Client: The target is a DUF4156 domain-containing protein from Gammaproteobacteria, possibly just one domain of it: MKKIIAGLALTLITSVSYAETFSCTTYSDGKAAEEKQKVNASKKAVAESKAASRLKKAGVKFDYVDCK

The starting binder is a nanobody, numbered sequentially along its chain: QVQLVESGGGLVQAGGSLRLSCAASGRTDSILAMGWFRQAPGKEREFVAAIAWISGTTYYADSVKGRFTISRDNAKNTVYLQMNSLKPEDTAVYYCAAGTRRGGRLTDANTYDYWGQGTQVTVSS

The two are predicted to dock like this:
């Protein structure tokens, strides 16, 4: 179910590239957290906003988020 | 691409208060951190306070905790330093700084790539 459907959907959707999966790194006091967030978004800035909102709701202290 | 203009410095008696302002202009959408540093004659520039622009997280030097408060006004692209209970040892030139790169410590001067001209604060005993 999951991998076959994801593979076919990824193939079709990549021809119309509306959203990407970003890997988002959280920085605090000059240190990058080892765990990264996976975020689906149309562009880097949107991904970073989503990742930052999740951290705020979770009460996590941070300085920056960098999504690639 | 970012210009910083400081104001609010001056002469004040010990125990008094001052509020510094730093207005940012230009490519302000690139700002990720803003802070205040100070330098007294014959001393190295030292960290005072900083704010992470996205999260609002603040940092303070131990020497100013409980006396100084950093804040921001998003609509004016301005950061403030409220300085209460001033002491003669707070006498220094105060510099506003803005950082546009990720990954640096907000307490580290090397994190900041734009600097104001400085404003003198003199605290008389």
């Amino acid at each position: 179910m999951k991998k076959i459907i994801a593979g076919l959907a990824l193939t079709l959707i990549t021809s119309v590239s509306y959203a990407e999966t970003f890997s988002c790194t959280t920085y605090s006091d000059g240190k990058a957290a080892e765990e990264k967030q996976k975020v689906n978004a149309s562009k880097k800035a949107v991904a970073e906003s989503k990742a930052a909102s999740r951290l705020k709701k979770a009460g996590v202290k941070f300085d920056y988020v960098d999504c690639k | 691409q970012v210009q910083l203009v400081e104001s609010g410095g001056g002469l004040v008696q010990a125990g008094g208060s001052l509020r510094l302002s730093c207005a940012a202009s230009g490519r302000t959408d690139s700002i990720l951190a803003m802070g205040w540093f100070r330098q007294a004659p014959g001393k190295e520039r030292e960290f005072v306070a900083a704010i992470a622009w996205i999260s609002g997280t603040t940092y303070y030097a131990d020497s100013v905790k409980g006396r100084f408060t950093i804040s921001r006004d998003n609509a004016k692209n301005t950061v403030y330093l409220q300085m209460n209970s001033l002491k003669p040892e707070d006498t220094a030139v105060y510099y506003c700084a803005a950082g546009t790169r990720r990954g640096g410590r907000l307490t580290d001067a090397n994190t900041y790539d734009y600097w104001g001209q400085g404003t003198q604060v003199t605290v008389s005993s």

Where do they meet?

Consultant: Mainly along the target strand running from Asp63 to Asp66, with Lys61 and Phe62 leading into it. Beside it lie a helix bearing Glu48, Ala52 and Lys56, and a stretch bearing Tyr27, Asp29 and Gly30. The binder's CDR2 and CDR3 loops make most of the contacts. All structures and binding effects here are computed estimates that experiments would have to confirm.

Client: The binder's CDR3 residue Gly103 only grazes target Tyr27, Gly30 and Tyr64. How would binding shift with G103F?

Consultant: It would likely weaken sharply. The candidate has no reliable predicted placement, so no contacts explain why. The starting design remains the parent sequence, meaning the best so far, on which each candidate is built and judged.

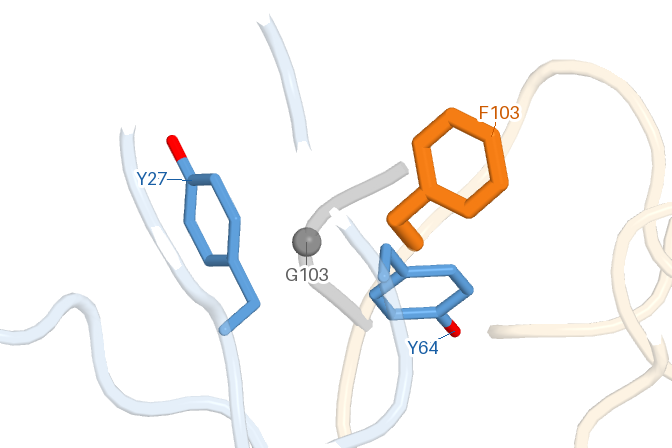
G103F laid onto the parent's pose near target Tyr27 and Tyr64, with the old side chain gray, the new one orange and target residues blue. Each close-up shows one of several predicted models, with close polar atoms joined by dashes; the discussion ignores those that don't recur across predictions.

Client: Binder Ile54 in CDR2 makes a backbone hydrogen bond to target Lys56, and binder Gly104 in CDR3 makes one to target Tyr64. What would you expect from I54E/G104V?

Consultant: Expect much weaker binding, probably, with no dependable pose. Glutamate could be repelled by the target's acidic residues, or valine could strain the loop, but the two changes cannot be separated.

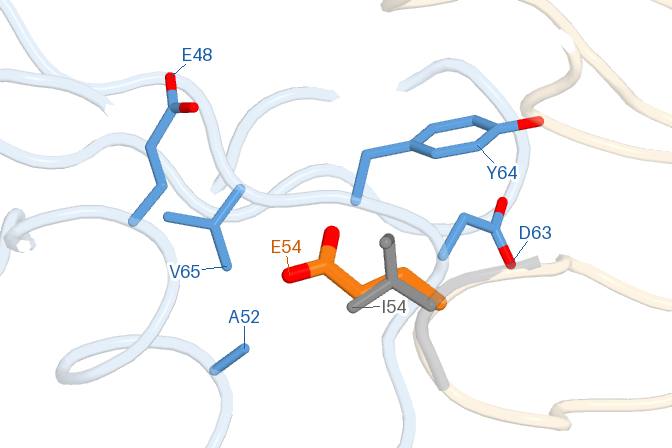
I54E near target Glu48, Ala52, Asp63, Tyr64 and Val65.

Client: Binder Ser55 in CDR2 rests against target Phe62 and hydrogen-bonds to its backbone. Gain, loss or no change from S55T?

Consultant: A large predicted loss, and the binding arrangement becomes uncertain. Threonine keeps the hydroxyl but adds a methyl group, which suggests there is little spare room here.

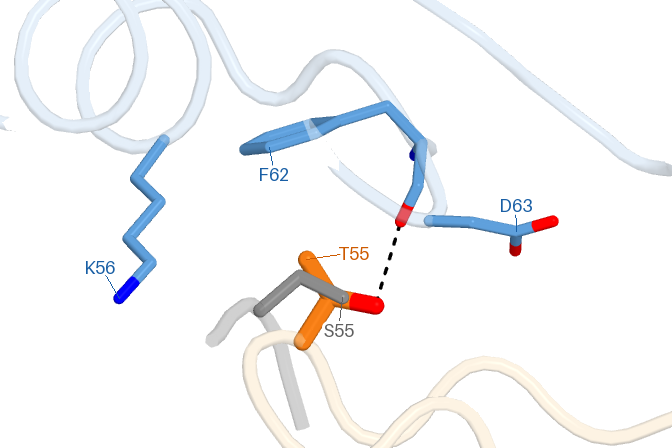
S55T beside target Lys56, Phe62 and Asp63.

Client: Binder Leu32 in CDR1 lies against target Tyr64, while binder Gly56 in CDR2 has no lasting contact. Does L32K/G56D strengthen or weaken the complex?

Consultant: It is predicted to strengthen it, and this becomes the parent sequence. Lys32 still lies against Tyr64, Asp56 brushes target Lys56, and binder Ile54 now reaches target Ala52. Lysine's long stem can cover a ring much as leucine does, and aspartate complements the nearby positive charge. Either change could be responsible.

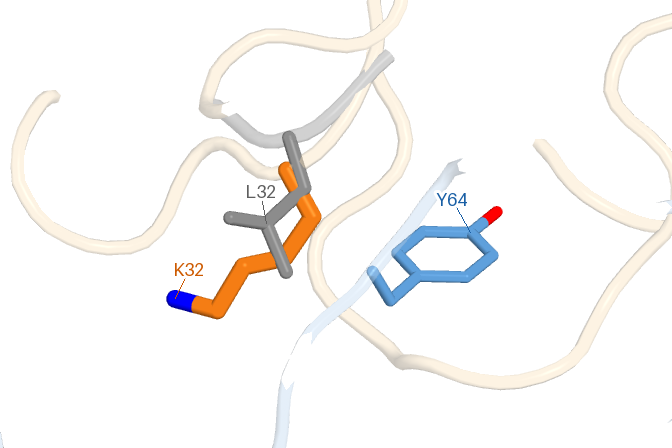
L32K beside target Tyr64.

Client: Binder Gly104 has that backbone hydrogen bond to target Tyr64. Is binding diminished in the G104E variant?

Consultant: Yes, in the prediction. Glu104 keeps the bond, so the contacts don't explain the decline. The loop may prefer glycine's flexibility and lack of bulk, which would also fit the earlier candidate carrying valine.

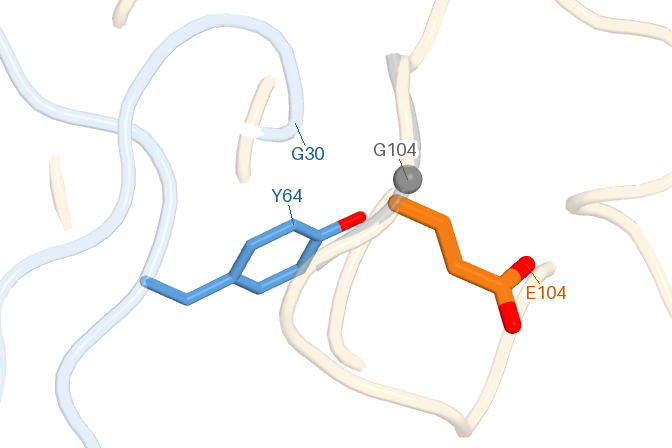
G104E near target Gly30 and Tyr64.

Client: Binder Thr57 in CDR2 touches target Lys61 and hydrogen-bonds to the Phe62 backbone. Binder Arg102 in CDR3 sits near target Lys44, forms salt bridges with Glu48 and Asp66, touches Tyr64 and bonds to the Val65 backbone. How would binding shift with T57Y/R102K?

Consultant: It would likely weaken greatly. Tyr57 keeps the Lys61 contact but loses the hydrogen bond. Lys102 keeps Tyr64 and Asp66, loses Glu48 and Val65, and approaches the like charge of target Lys68. Binder Gly104 and Leu106 also lose their hold on Tyr64. The missing bonds to the target's backbone are a plausible cause, though neither change is isolated.

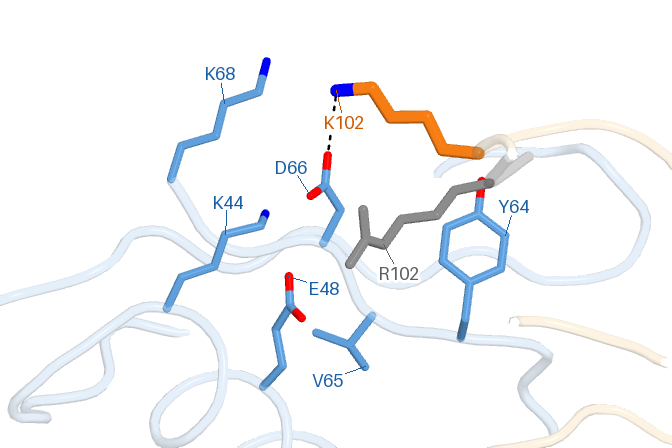
R102K among target Lys44, Glu48, Tyr64, Val65, Asp66 and Lys68.

Client: Binder Ser55 bonds to the target's Phe62 backbone, and binder Arg101 in CDR3 just skims target Tyr64. What would you expect from S55H/R101M?

Consultant: Expect far weaker binding, likely, and a shifted pose. His55 leans on target Lys56 and Phe62 without the hydrogen bond, and Met101 settles against Tyr64. Binder Lys32 leaves Tyr64 for target Glu48 and Val65, while binder Ala52 and Ile54 lose contacts. Crowding at position 55 would agree with the threonine result, although methionine may contribute.

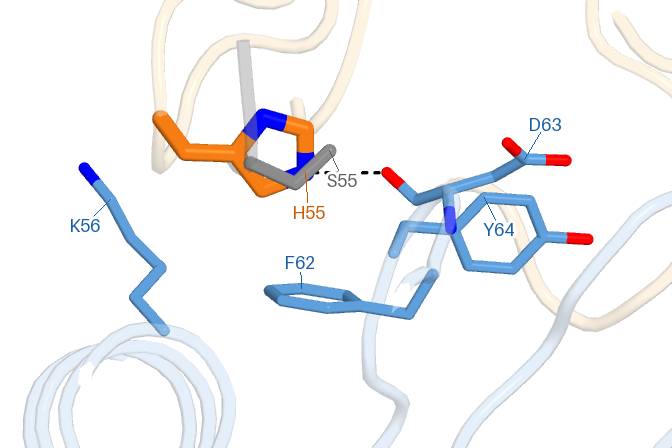
S55H near target Lys56, Phe62, Asp63 and Tyr64.

Client: The binder's own Ala52, in CDR2, sits against target Asp63, and binder Arg101 has its faint contact with target Tyr64. Gain, loss or no change from A52Q/R101Q?

Consultant: A heavy computed loss, with no trustworthy pose. Glutamine may be too long for the space alanine fills, but removing the arginine could matter too.

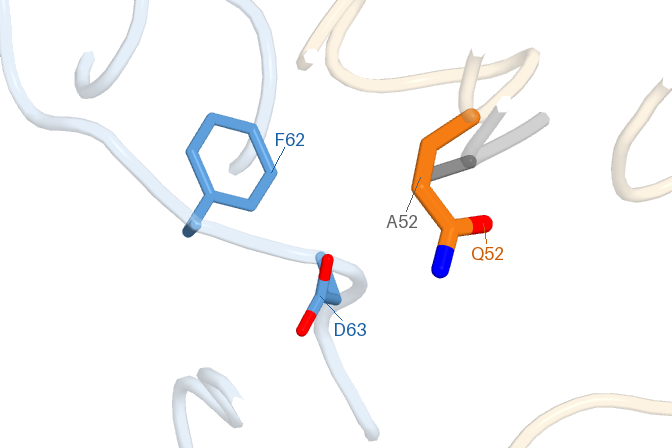
A52Q beside target Phe62 and Asp63.

Client: Take binder Ala52 alone, against target Asp63. Does A52N strengthen or weaken the complex?

Consultant: It is predicted to weaken it severely, again leaving the placement unresolved. Asparagine could in principle hydrogen-bond to aspartate, but the likelier reading is that only a small side chain fits.

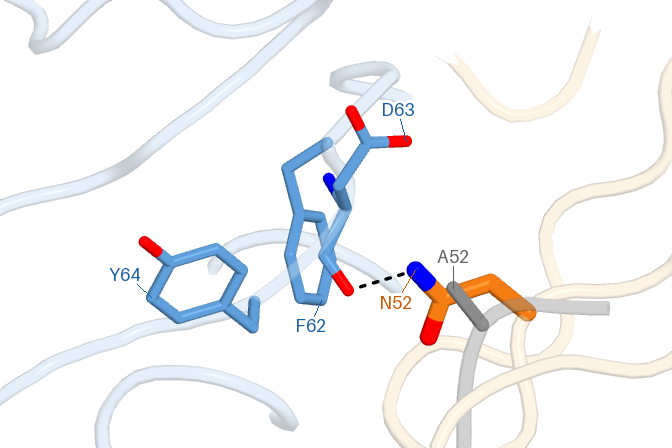
A52N near target Phe62, Asp63 and Tyr64.

Client: Binder Ile54 touches target Ala52 and makes its backbone bond to target Lys56. Is binding diminished in the I54V variant?

Consultant: Yes, modelled binding falls. Val54 keeps the bond but touches target Phe62 instead of Ala52. Being one carbon shorter, it probably reaches the helix less well.

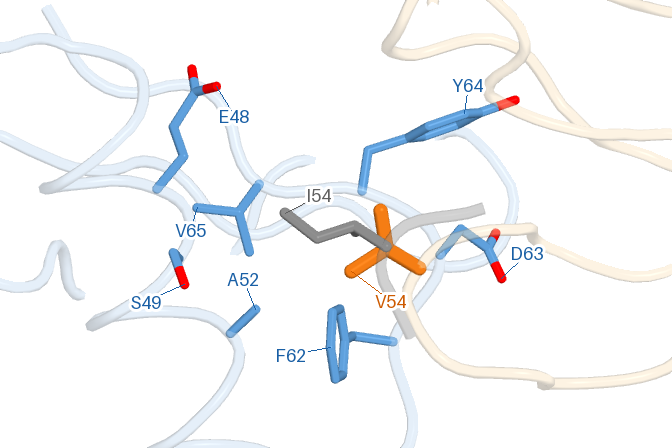
I54V among target Glu48, Ala52, Phe62 and Tyr64.

Client: Binder Gly103 still only grazes target Tyr27, Gly30 and Tyr64. How would binding shift with G103F, now that the parent sequence carries L32K/G56D?

Consultant: It would probably strengthen, and this is the new parent sequence. Phe103 lies against target Tyr27, Tyr64 and Asp66, plausibly covering aromatic surface that glycine leaves bare. Binder Ser55 adds contact with target Asp63, including a backbone hydrogen bond, and binder Asp56 forms a salt bridge with target Lys56. Binder Arg102 gives up its Glu48 bridge and most of its Tyr64 contact, but also moves away from Lys44. The same change fares badly on the starting design, so its effect appears to depend on the surrounding sequence.

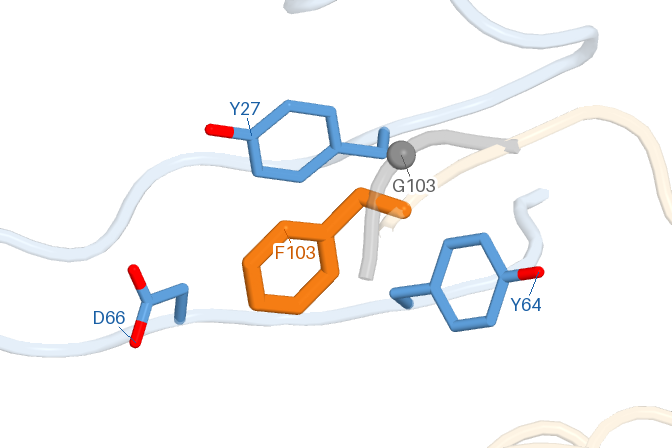
G103F beside target Tyr27, Tyr64 and Asp66.

Client: Binder Ile54 now touches target Glu48 as well as Ala52, and still bonds to Lys56. What would you expect from I54N?

Consultant: Expect much weaker binding, probably. Asn54 keeps Ala52 and the backbone bond but loses Glu48. Binder Thr57 and Tyr59 slip off target Lys61, while binder Lys32 picks up Glu48 and Val65. A polar amide seems a poor substitute for hydrocarbon against this helix.

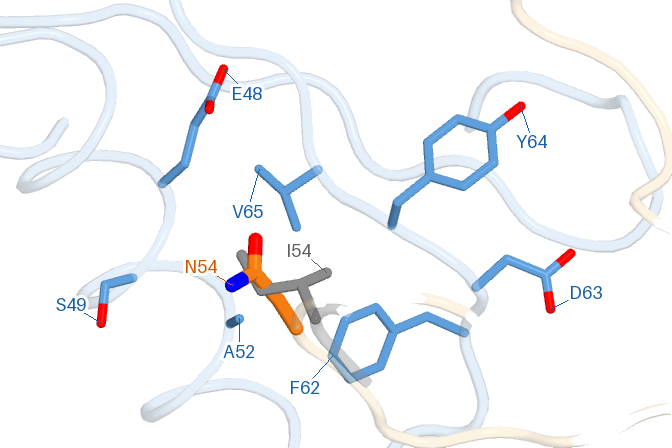
I54N among target Glu48, Ser49, Ala52 and Phe62.

Client: With binder Ile54 against those same helix residues, is I54F a gain, a loss or no change?

Consultant: A predicted loss. Phe54 retains only the backbone bond to target Lys56. Binder Ser55 loses target Asp63, and binder Tyr59 loses Lys61. Taken with valine and asparagine, this suggests the position needs isoleucine's shape as well as its hydrophobicity.

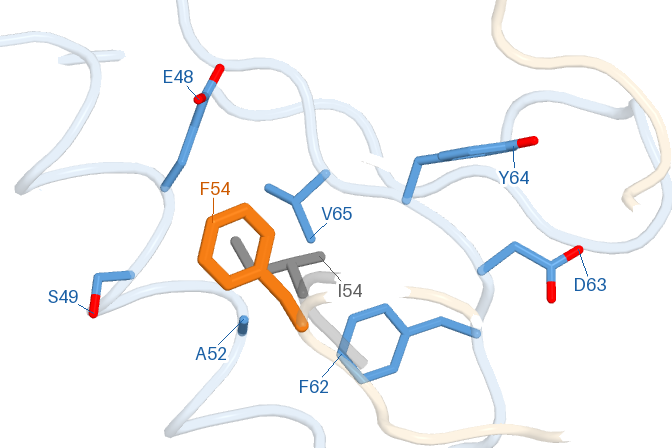
I54F near target Glu48, Ala52, Phe62 and Tyr64.

Client: Binder Lys32 rests on target Tyr64. Does K32I strengthen or weaken the complex?

Consultant: It weakens it greatly in the prediction. Ile32 still touches Tyr64, but contacts shuffle elsewhere: binder Ile54 trades target Glu48 for Phe62, and binder Ser55 loses Asp63. Lysine's charge may suit this acidic neighborhood, or isoleucine's branching near the backbone may fit badly. The contacts don't settle which.

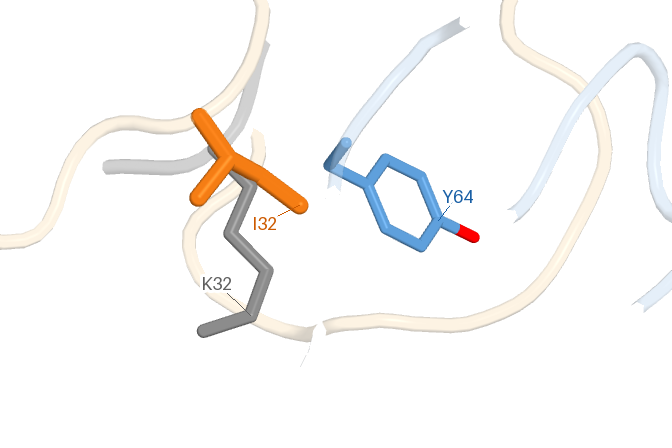
K32I beside target Tyr64.

Client: Binder Phe103 lies against target Tyr27, Tyr64 and Asp66. Is binding diminished in the F103Y variant?

Consultant: No, it is predicted to stay about the same. Tyr103 keeps those contacts and adds a hydrogen bond to Asp66. The ring probably does the work, with the new bond merely replacing bonds to water. The parent sequence keeps phenylalanine.

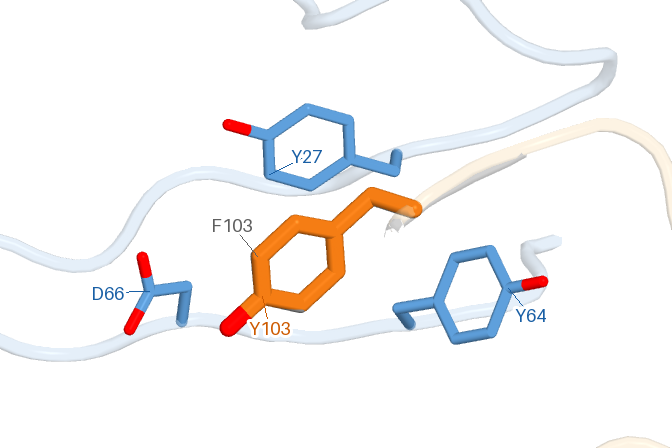
F103Y beside target Tyr27, Tyr64 and Asp66.

Client: How would binding shift if binder Phe103, on that same patch, took on F103T?

Consultant: It would likely weaken. Thr103 hardly reaches target Tyr27 and Tyr64. Binder Arg102 recovers target Glu48 and Tyr64, but binder Ser55 loses Asp63. This largely reverses the rearrangement seen with phenylalanine, supporting the idea that the ring matters in this background.

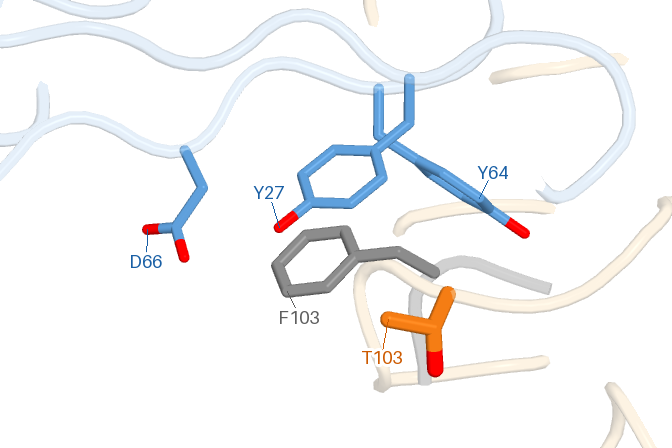
F103T near target Tyr27, Tyr64 and Asp66.

Client: Binder Ser55 touches target Phe62 and Asp63 and bonds to their backbone. Binder Leu106 in CDR3 lies against target Asp63 and Tyr64. What would you expect from S55N/L106F?

Consultant: Expect far weaker binding, likely, with no credible pose. Both changes add bulk against the target strand. Every candidate replacing Ser55 so far fares badly, which casts suspicion on asparagine without clearing phenylalanine.

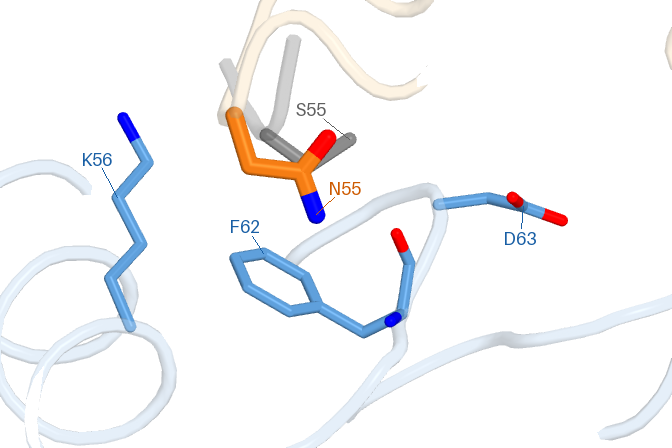
S55N laid onto the parent's pose near target Lys56, Phe62 and Asp63.

Client: Binder Arg102 now only skims target Tyr64, while binder Phe103 covers Tyr27, Tyr64 and Asp66. Gain, loss or no change from R102H/F103T?

Consultant: A computed loss. His102 takes over that patch and hydrogen-bonds to Asp66, but Thr103 only grazes Tyr64, and binder Ser55 again loses target Asp63. F103T alone also falls short, so a ring at the neighboring position apparently cannot make up for it.

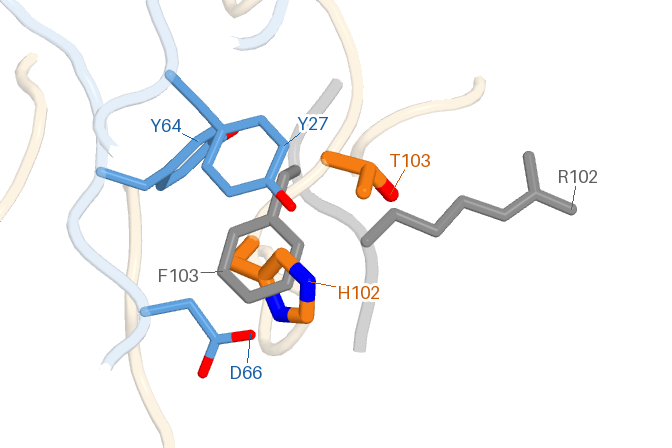
R102H/F103T near target Tyr27, Tyr64 and Asp66.

Client: Binder Ala52 still sits against target Asp63. With Phe103 in the parent sequence, does A52N strengthen or weaken the complex?

Consultant: It is predicted to weaken it severely, once more without a reliable pose. The result holds in both backgrounds, which reinforces the inference that space is tight.

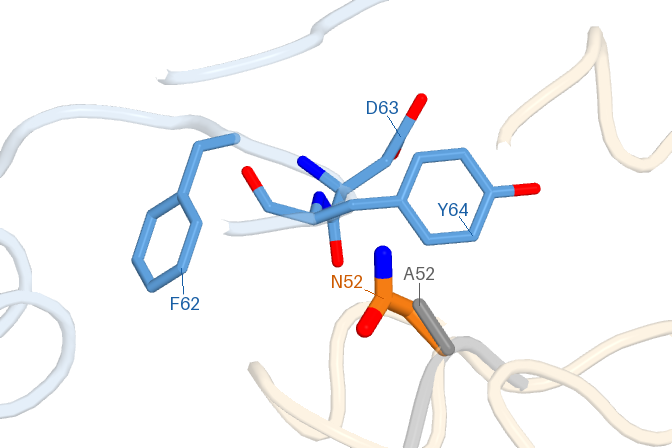
A52N laid onto the parent's pose near target Phe62, Asp63 and Tyr64.

Client: Which design comes out best overall?

Consultant: The one carrying L32K/G56D/G103F. It is predicted to bind far better than the starting design, and its modelled interface is confident. Its sequence is: QVQLVESGGGLVQAGGSLRLSCAASGRTDSIKAMGWFRQAPGKEREFVAAIAWISDTTYYADSVKGRFTISRDNAKNTVYLQMNSLKPEDTAVYYCAAGTRRFGRLTDANTYDYWGQGTQVTVSS

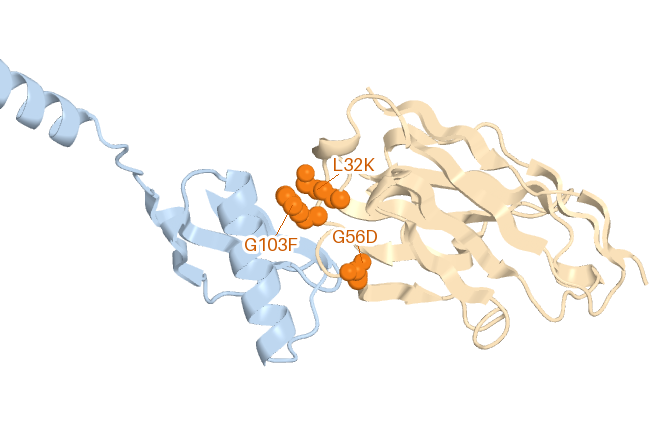
The whole final complex, with the target pale blue, the binder pale orange and the side chains changed by L32K/G56D/G103F as orange spheres.

Client: What does this target want from a binder?

Consultant: The predictions favor a close fit along the target's Lys61 to Asp66 stretch. In the binder's CDR2, that means a small Ala52 against target Asp63, Ser55 and Thr57 hydrogen-bonding to the target's backbone, and Tyr59 bonding to Asp63. Binder Ile54 supplies a hydrophobic side chain of suitable shape for the helix, and binder Asp56 pairs with target Lys56, though its benefit is never isolated.

Around target Tyr64, they favor binder Lys32, a flexible Gly104 and, with L32K/G56D present, phenylalanine or tyrosine at 103 reaching Tyr27 and Asp66. Binder Leu106 also lies on Tyr64 and binder Arg105 pairs with target Asp29, but neither is varied alone.

They disfavor extra bulk at binder positions 52 and 55, a shorter, polar or aromatic residue at 54, isoleucine at 32, the side chains tried at 104, and giving up the ring at 103 once it is in place.